Scientist: The target is ribosomal RNA large subunit methyltransferase H from Thermotogaceae: MKIKIIVVGKLKGFATVAVQEYLKMLQGYSRIQIVQVKGSTYLDSSCDEHLLNQEAEQVMKHLKDDYVILLDERGKEYDSIGFAKHFEGLLALPKSLVFVIGGPFGVSETLRKRADEMISLSKLTFTHQLAVVVLLEQLLRAFKIINNEKYHY

The starting binder is a nanobody, numbered sequentially along its chain: EVQLVESGGGLVQPGGSLRLSCAASGFTFSKATMSWVRQAPGKGLEWIGVIRPDGDITYNPSLKSLVTISRDNSKNTLYLQMNSLRAEDTATYYCARLARYGPGSSGDEENIWGQGTTVTVSS

Here is the predicted structure of the unmutated complex.
Amino acid sequence: MKIKIIVVGKLKGFATVAVQEYLKMLQGYSRIQIVQVKGSTYLDSSCDEHLLNQEAEQVMKHLKDDYVILLDERGKEYDSIGFAKHFEGLLALPKSLVFVIGGPFGVSETLRKRADEMISLSKLTFTHQLAVVVLLEQLLRAFKIINNEKYHY
Amino acid sequence: EVQLVESGGGLVQPGGSLRLSCAASGFTFSKATMSWVRQAPGKGLEWIGVIRPDGDITYNPSLKSLVTISRDNSKNTLYLQMNSLRAEDTATYYCARLARYGPGSSGDEENIWGQGTTVTVSS
Repeated sequence: MKIKIIVVGKLKGFATVAVQEYLKMLQGYSRIQIVQVKGSTYLDSSCDEHLLNQEAEQVMKHLKDDYVILLDERGKEYDSIGFAKHFEGLLALPKSLVFVIGGPFGVSETLRKRADEMISLSKLTFTHQLAVVVLLEQLLRAFKIINNEKYHY
Repeated sequence: EVQLVESGGGLVQPGGSLRLSCAASGFTFSKATMSWVRQAPGKGLEWIGVIRPDGDITYNPSLKSLVTISRDNSKNTLYLQMNSLRAEDTATYYCARLARYGPGSSGDEENIWGQGTTVTVSS
């Protein structure tokens, strides 16, 4: 199965290094593709639905008949064991999995409606770059749990 | 050639029970992780559960009270027992053999699915 992670915005500096390290650790489990789509420029802290829709259009270009998981604060929360069990079930589906990480103001309603489910990584807010790294860590942990592999402390 | 053939679907009344079978061939069944998945008409796919070679089972929590997965390695057969069926359980049910995802895997194995068997829950 192939996994795709679509992130709105660019990965820079520390995030690039962390992502490469996690992708190395994950290569024995799954082919993971990171897709960076252009984020909109927001004036001040105001949210503009038009800009969110532009971001959604960029994400939608990379979606086909995929199972789409949106990372969103409104999504279902899991502990590590619960996420691993759920992820194992998703791996049984006859669809490719796509995780979507939105920009600083989240995602448009159109993209929320396209998503097959929503998951929250934490009640805490993360930058999109850190959210990608956290997702990769959780995927690695899930694969290790599925295979009864030990964690390091 | 790997093959999975589901059977046992059909019409059942609400509150009824049904057991689906999946006959497997072309691989070492006793070493495979197997799964059931369903798709209701006009709906998305929903996983039901996963059974590992050692018999350990993970169920979808939303379906846990309705289903029991089992395997008979001597017959190369996977089973899905469904009880207290409701109209919303009307779906096509698919058997799957899961690809391996672990150390030493090249990551090039793919899941194998059957063609499915249809269950209709109706008065």

Where do they meet?

Colleague: Mostly along the target's helix from Lys85 to Ala92 and the following loop, Leu93 to Lys95. The binder's framework residues Val37, Leu45, Trp47 and Trp113 cover the helix end and loop, while CDR2 meets the target's Lys85 and Glu88. CDR3 reaches a neighbouring target patch around Met1, Tyr29, Phe143 and Asn147. All structures here, and all verdicts on binding, are computed rather than measured. Each design is compared with the parent sequence, the best one so far.

Scientist: Does Thr58Lys/Pro103Ile help or hurt?

Colleague: It is predicted to hurt badly. In the parent sequence, Thr58 in CDR2 rests against the target's Lys85, and Pro103 in CDR3 against its Tyr29 and Glu149. The altered binder cannot be placed reliably, so its contacts are unknown. Either larger side chain might fit poorly, but this design cannot separate their effects.

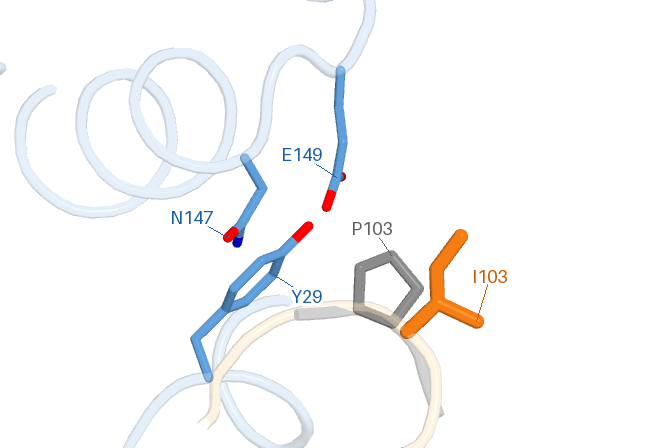
Pro103Ile is shown with the old side chain gray, the new one orange, and target residues Tyr29, Asn147 and Glu149 blue. In every panel, a dashed line is a polar contact in that particular model; a bond that most other predictions lack is treated as absent in the text.

Scientist: With Arg52Gln/Tyr101Lys, would the binder hold the target more firmly?

Colleague: No, less firmly, by prediction. Arg52 in CDR2 forms a salt bridge with the target's Glu88. Tyr101 in CDR3 nestles against the target's Met1, Leu91 and Phe143, and its backbone hydrogen-bonds to Asn147. No dependable arrangement emerges for the variant. Glutamine lacks the charge and lysine the aromatic ring, and either loss could matter.

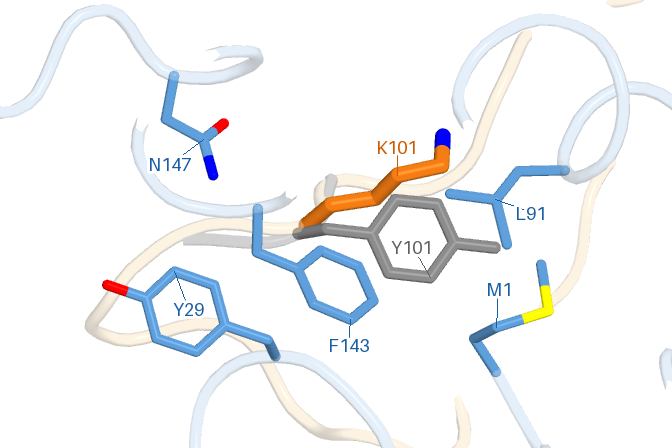
Tyr101Lys is shown among target residues Met1, Tyr29, Leu91, Phe143 and Asn147.

Scientist: What is the predicted effect of Met34Leu on binding?

Colleague: None. Neither side chain at this CDR1 position keeps contact with the target, and the design fares about the same. The parent sequence stays.

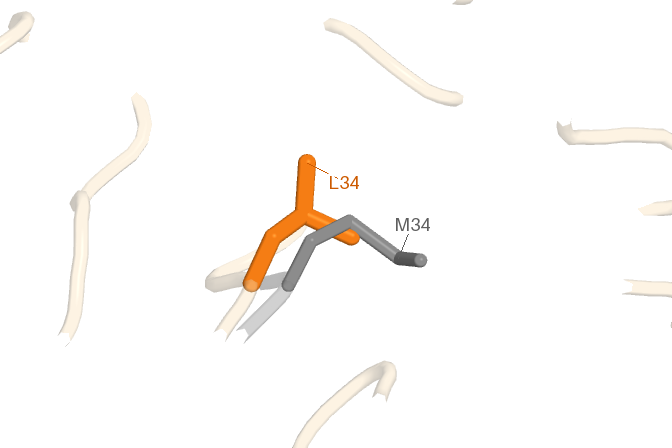
Met34Leu is shown with no target residue near enough to draw.

Scientist: Is Thr58Arg affinity-enhancing, affinity-reducing or affinity-neutral?

Colleague: Affinity-reducing, as modelled. Threonine lies against the target's Lys85, whereas with arginine the binder's placement becomes uncertain. Together with the earlier lysine design, this suggests that a long side chain suits this spot less well than a short, branched one.

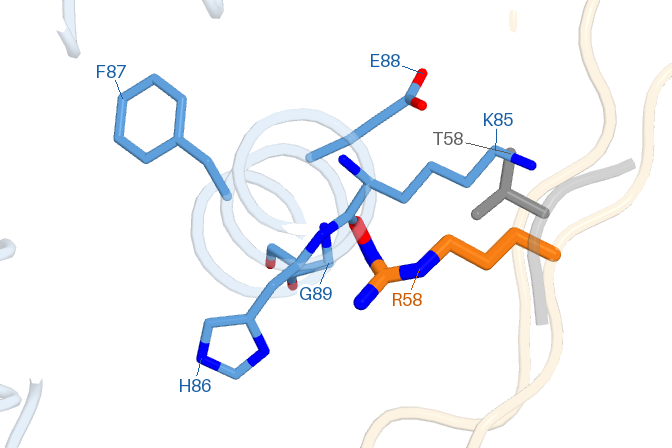
Thr58Arg is shown beside the target's stretch from Lys85 to Gly89.

Scientist: Does Glu109Phe help or hurt?

Colleague: Neither, according to the prediction. This CDR3 position only grazes the target's Met1, whether acidic or aromatic, so the ring probably finds little surface to cover.

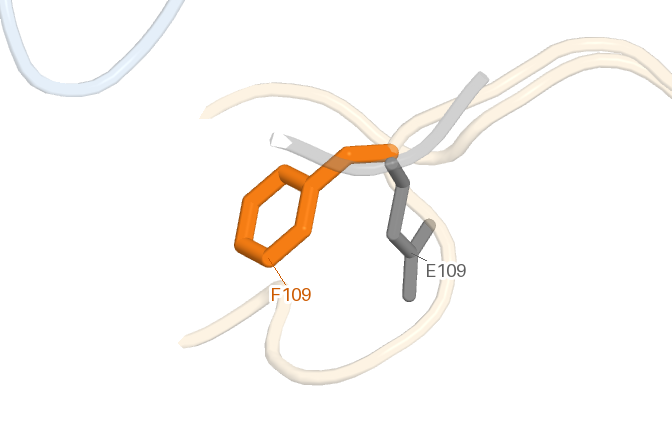
Glu109Phe is shown with no target residue within drawing range.

Scientist: Would Ser105Ala/Glu109Asp give a firmer hold?

Colleague: No, the expected hold is about as firm as before. Ser105 in CDR3 brushes the target's Gly28, and alanine makes no lasting contact. Aspartate keeps glutamate's charge and its faint touch on the target's Met1. Both positions seem peripheral, and neither substitution is kept.

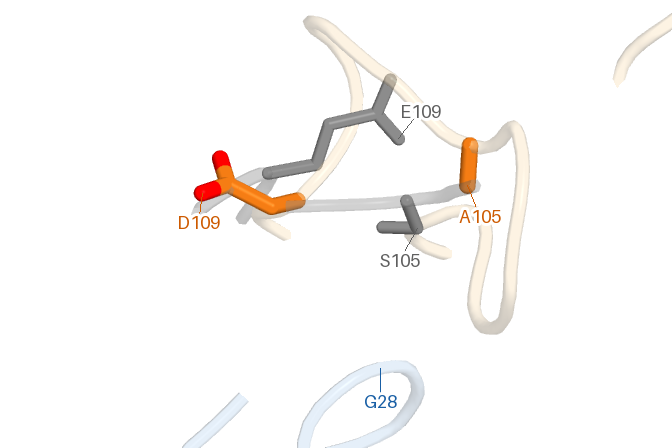
Ser105Ala/Glu109Asp is shown with target residue Gly28.

Scientist: Give me a verdict on the computed consequence of Leu98Phe.

Colleague: Decline. Leu98 in CDR3 sits against Ala92 on the target's helix, and with phenylalanine there is no trustworthy picture of the complex. Both are hydrophobic, so the likely trouble is the ring's bulk and rigidity so close to the helix.

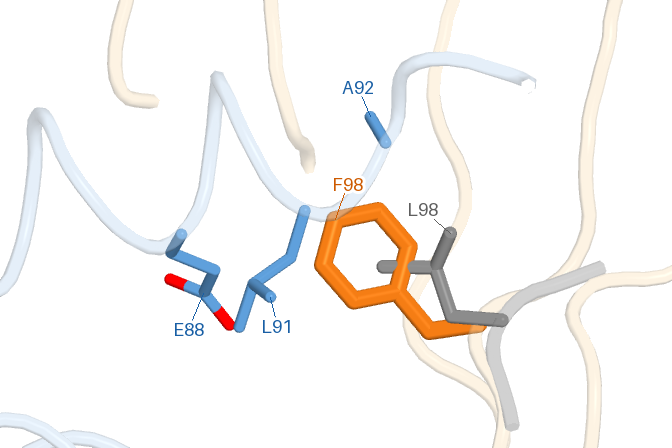
Leu98Phe is shown beside target residues Glu88, Leu91 and Ala92.

Scientist: How would you categorise Gly102Met?

Colleague: As affinity-neutral in the prediction. This CDR3 glycine skims the target's Gly28, Tyr29, Asn147 and Glu149. Methionine settles against Asn147, but the added contact brings no evident benefit, so glycine stays.

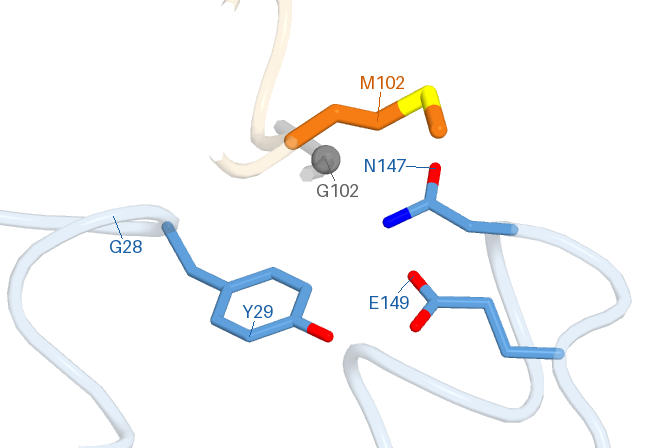
Gly102Met is shown with target residues Gly28, Tyr29, Asn147 and Glu149.

Scientist: Does Ala99Pro help or hurt?

Colleague: It helps predicted binding and joins the parent sequence. Neither residue has a sustained contact with the target, but a backbone-to-backbone hydrogen bond appears between the binder's Glu109 and the target's Met1. Proline restricts the backbone, so it may work indirectly by favoring a useful CDR3 shape.

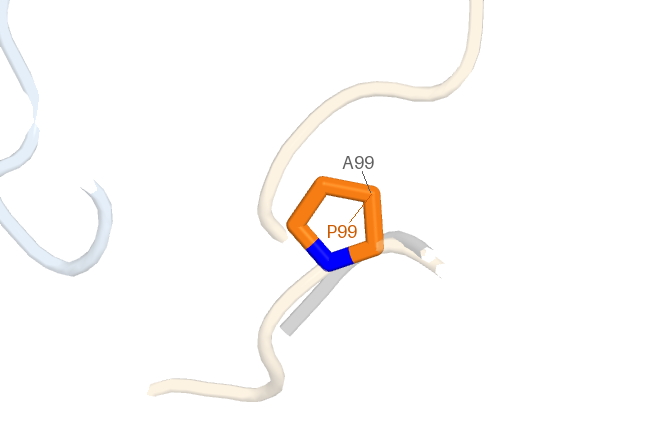
Ala99Pro is shown with no target residue close enough to include.

Scientist: Would the binder hold on more firmly with Tyr101Asp?

Colleague: No, it is expected to hold far less firmly. In the current parent sequence, Tyr101 lies against the target's Met1, Tyr29, Leu91 and Phe143, with its backbone bonded to Asn147. The aspartate variant has no reliable placement. A small, charged group presumably cannot replace a ring on this largely hydrophobic patch, and would be costly to strip of water.

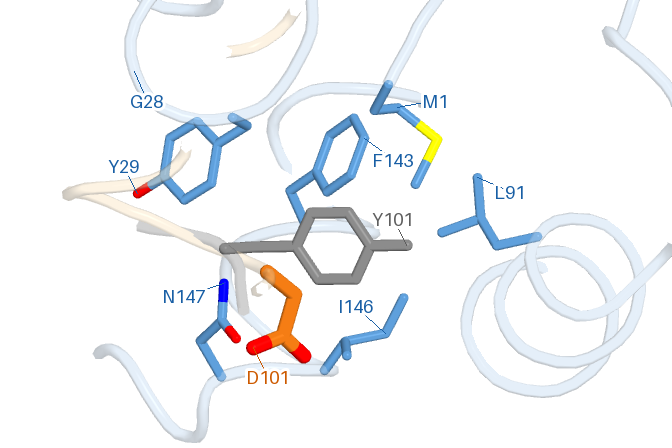
Tyr101Asp is shown amid target residues including Met1, Tyr29, Leu91, Phe143 and Asn147.

Scientist: What verdict describes the modelled effect of Asn111Leu?

Colleague: Improvement, and it is carried forward. Asn111 in CDR3 hydrogen-bonds to the target's backbone at Leu91 and Leu93, while leucine leans on its Ala92 and Pro94. The binder's Trp47 also gains contact with the target's His86, and its Leu98 with the target's Glu88. The bond from binder Glu109 to target Met1 goes, as does the contact of binder Trp113 with target Leu93. Covering this nonpolar surface seems worth more than hydrogen bonds that water could also supply.

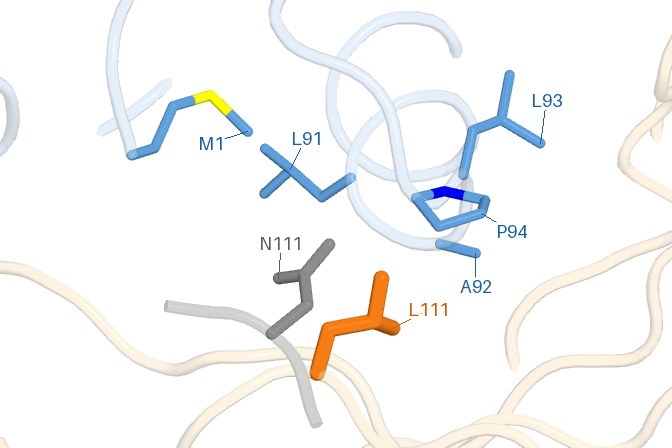
Asn111Leu is shown with the target's Met1 and Leu91 through Pro94.

Scientist: Which affinity category fits Ala96Ser/Leu98Ile?

Colleague: Affinity-enhancing, as computed, and both enter the parent sequence. Position 96, at the base of CDR3, only brushes the target's Ala92 either way. Leu98 meets the target's Glu88, Leu91 and Ala92, whereas isoleucine keeps just Ala92. Further along, the binder's Arg100 and Pro103 pick up contacts with the target's Asn147 and Glu149, respectively. The loop may seat better, but neither substitution can be credited alone.

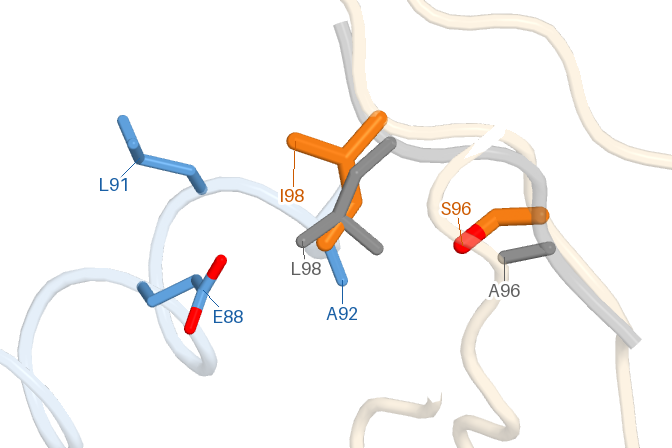
Ala96Ser/Leu98Ile is shown beside target residues Glu88, Leu91 and Ala92.

Scientist: Does the reversal, Leu111Asn, help or hurt?

Colleague: It hurts predicted binding, so leucine stays. Asparagine recovers its hydrogen bonds to the target's Leu91 and Leu93 backbone but gives up the packing against Ala92 and Pro94. The binder's Arg100 also leaves the target's Asn147. This supports the inference that nonpolar contact serves better here.

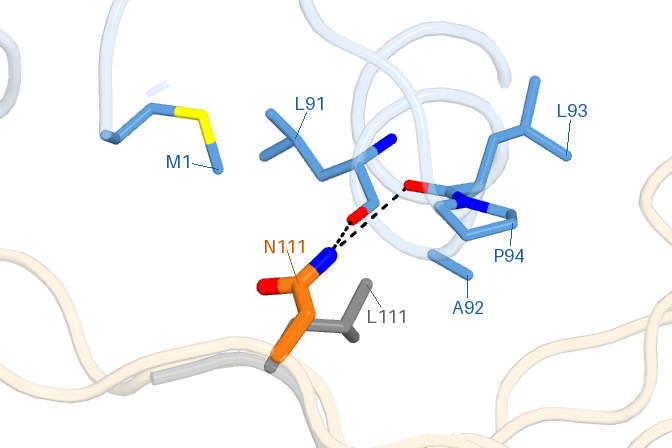
Leu111Asn is shown with target residues Met1, Leu91, Ala92, Leu93 and Pro94.

Scientist: Would Pro103Tyr make the grip firmer?

Colleague: No, the modelled grip is much weaker. Proline fits against the target's Tyr29 and Glu149, which tyrosine hardly reaches, and the binder's Arg100 loses the target's Asn147. Proline's compact ring probably provides a fit and a loop shape that larger residues cannot, consistent with the earlier design containing Pro103Ile.

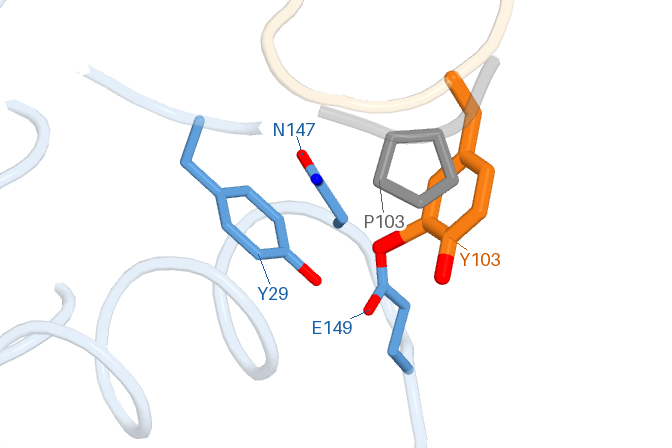
Pro103Tyr is shown near target residues Tyr29, Asn147 and Glu149.

Scientist: And a verdict on the predicted consequence of Thr58Gln?

Colleague: Decline, and a steep one. Glutamine still meets the target's Lys85, so the local contact does not explain it. Further away, the binder's Arg100 and Pro103 lose the target's Asn147 and Glu149. Since glutamine is neutral, repulsion from Lys85 cannot account for every result at position 58. A preference for threonine's shape fits better.

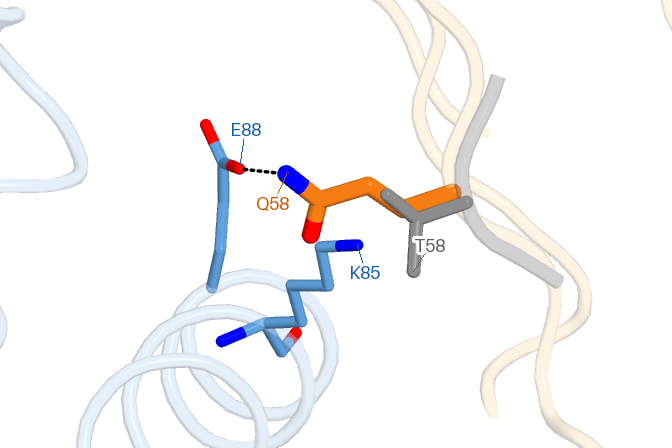
Thr58Gln is shown beside target residues Lys85 and Glu88.

Scientist: Does Arg100Lys/Glu109Gly count as enhancing, reducing or neutral for affinity?

Colleague: Reducing, the prediction says. Arg100 rests on the target's Asn147, while lysine, despite the same charge, finds no stable partner. Position 109 has no persistent contact before or after, and the binder's Pro103 loses the target's Glu149. Losing arginine's broad tip or loosening the loop with glycine could each be responsible.

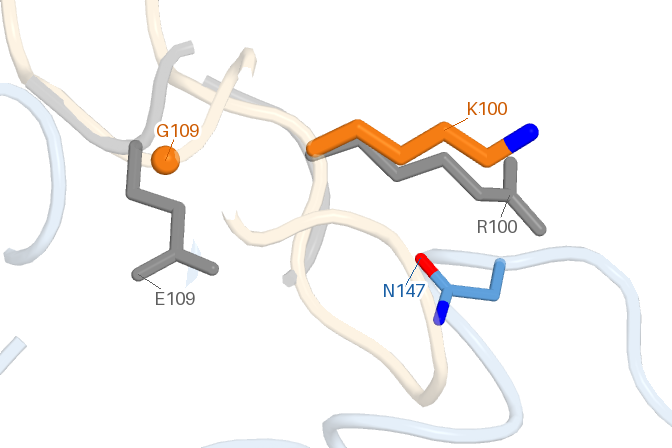
Arg100Lys/Glu109Gly is shown with target residue Asn147.

Scientist: Which design is best overall?

Colleague: The one carrying Ala96Ser/Leu98Ile/Ala99Pro/Asn111Leu: EVQLVESGGGLVQPGGSLRLSCAASGFTFSKATMSWVRQAPGKGLEWIGVIRPDGDITYNPSLKSLVTISRDNSKNTLYLQMNSLRAEDTATYYCSRIPRYGPGSSGDEELIWGQGTTVTVSS

It is predicted to be far better than the start, though confidence in its interface is only moderate. Its model also shows a hydrogen bond between the backbones of binder Gly102 and target Gly28.

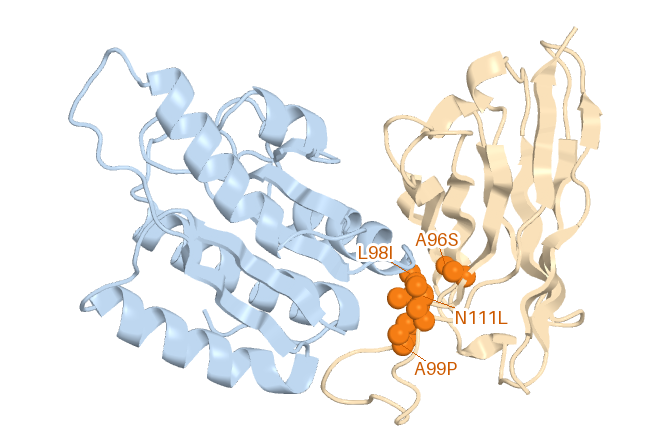
The whole final complex is shown with the target pale blue, the binder pale orange, and the side chains of Ala96Ser/Leu98Ile/Ala99Pro/Asn111Leu as orange spheres.

Scientist: So what does this target want from a binder?

Colleague: The predictions favor nonpolar cover for the target's Ala92 to Pro94, from the binder's Leu111 alongside Val37, Leu45 and Trp113, though those framework positions are untested. They favor aromatic Tyr101 on the hydrophobic patch, compact Pro103 by the target's Tyr29, and short, branched Thr58 by its Lys85. Within CDR3, they prefer Pro99 and the Ser96/Ile98 pair, perhaps for loop shape. The binder's Arg52 and Arg100, facing the target's Glu88 and Asn147, look worth keeping, although neither is tested alone.

They argue against charged residues at binder position 101, long side chains at 58, bulky aromatics at 98 or 103, and asparagine in place of leucine at 111.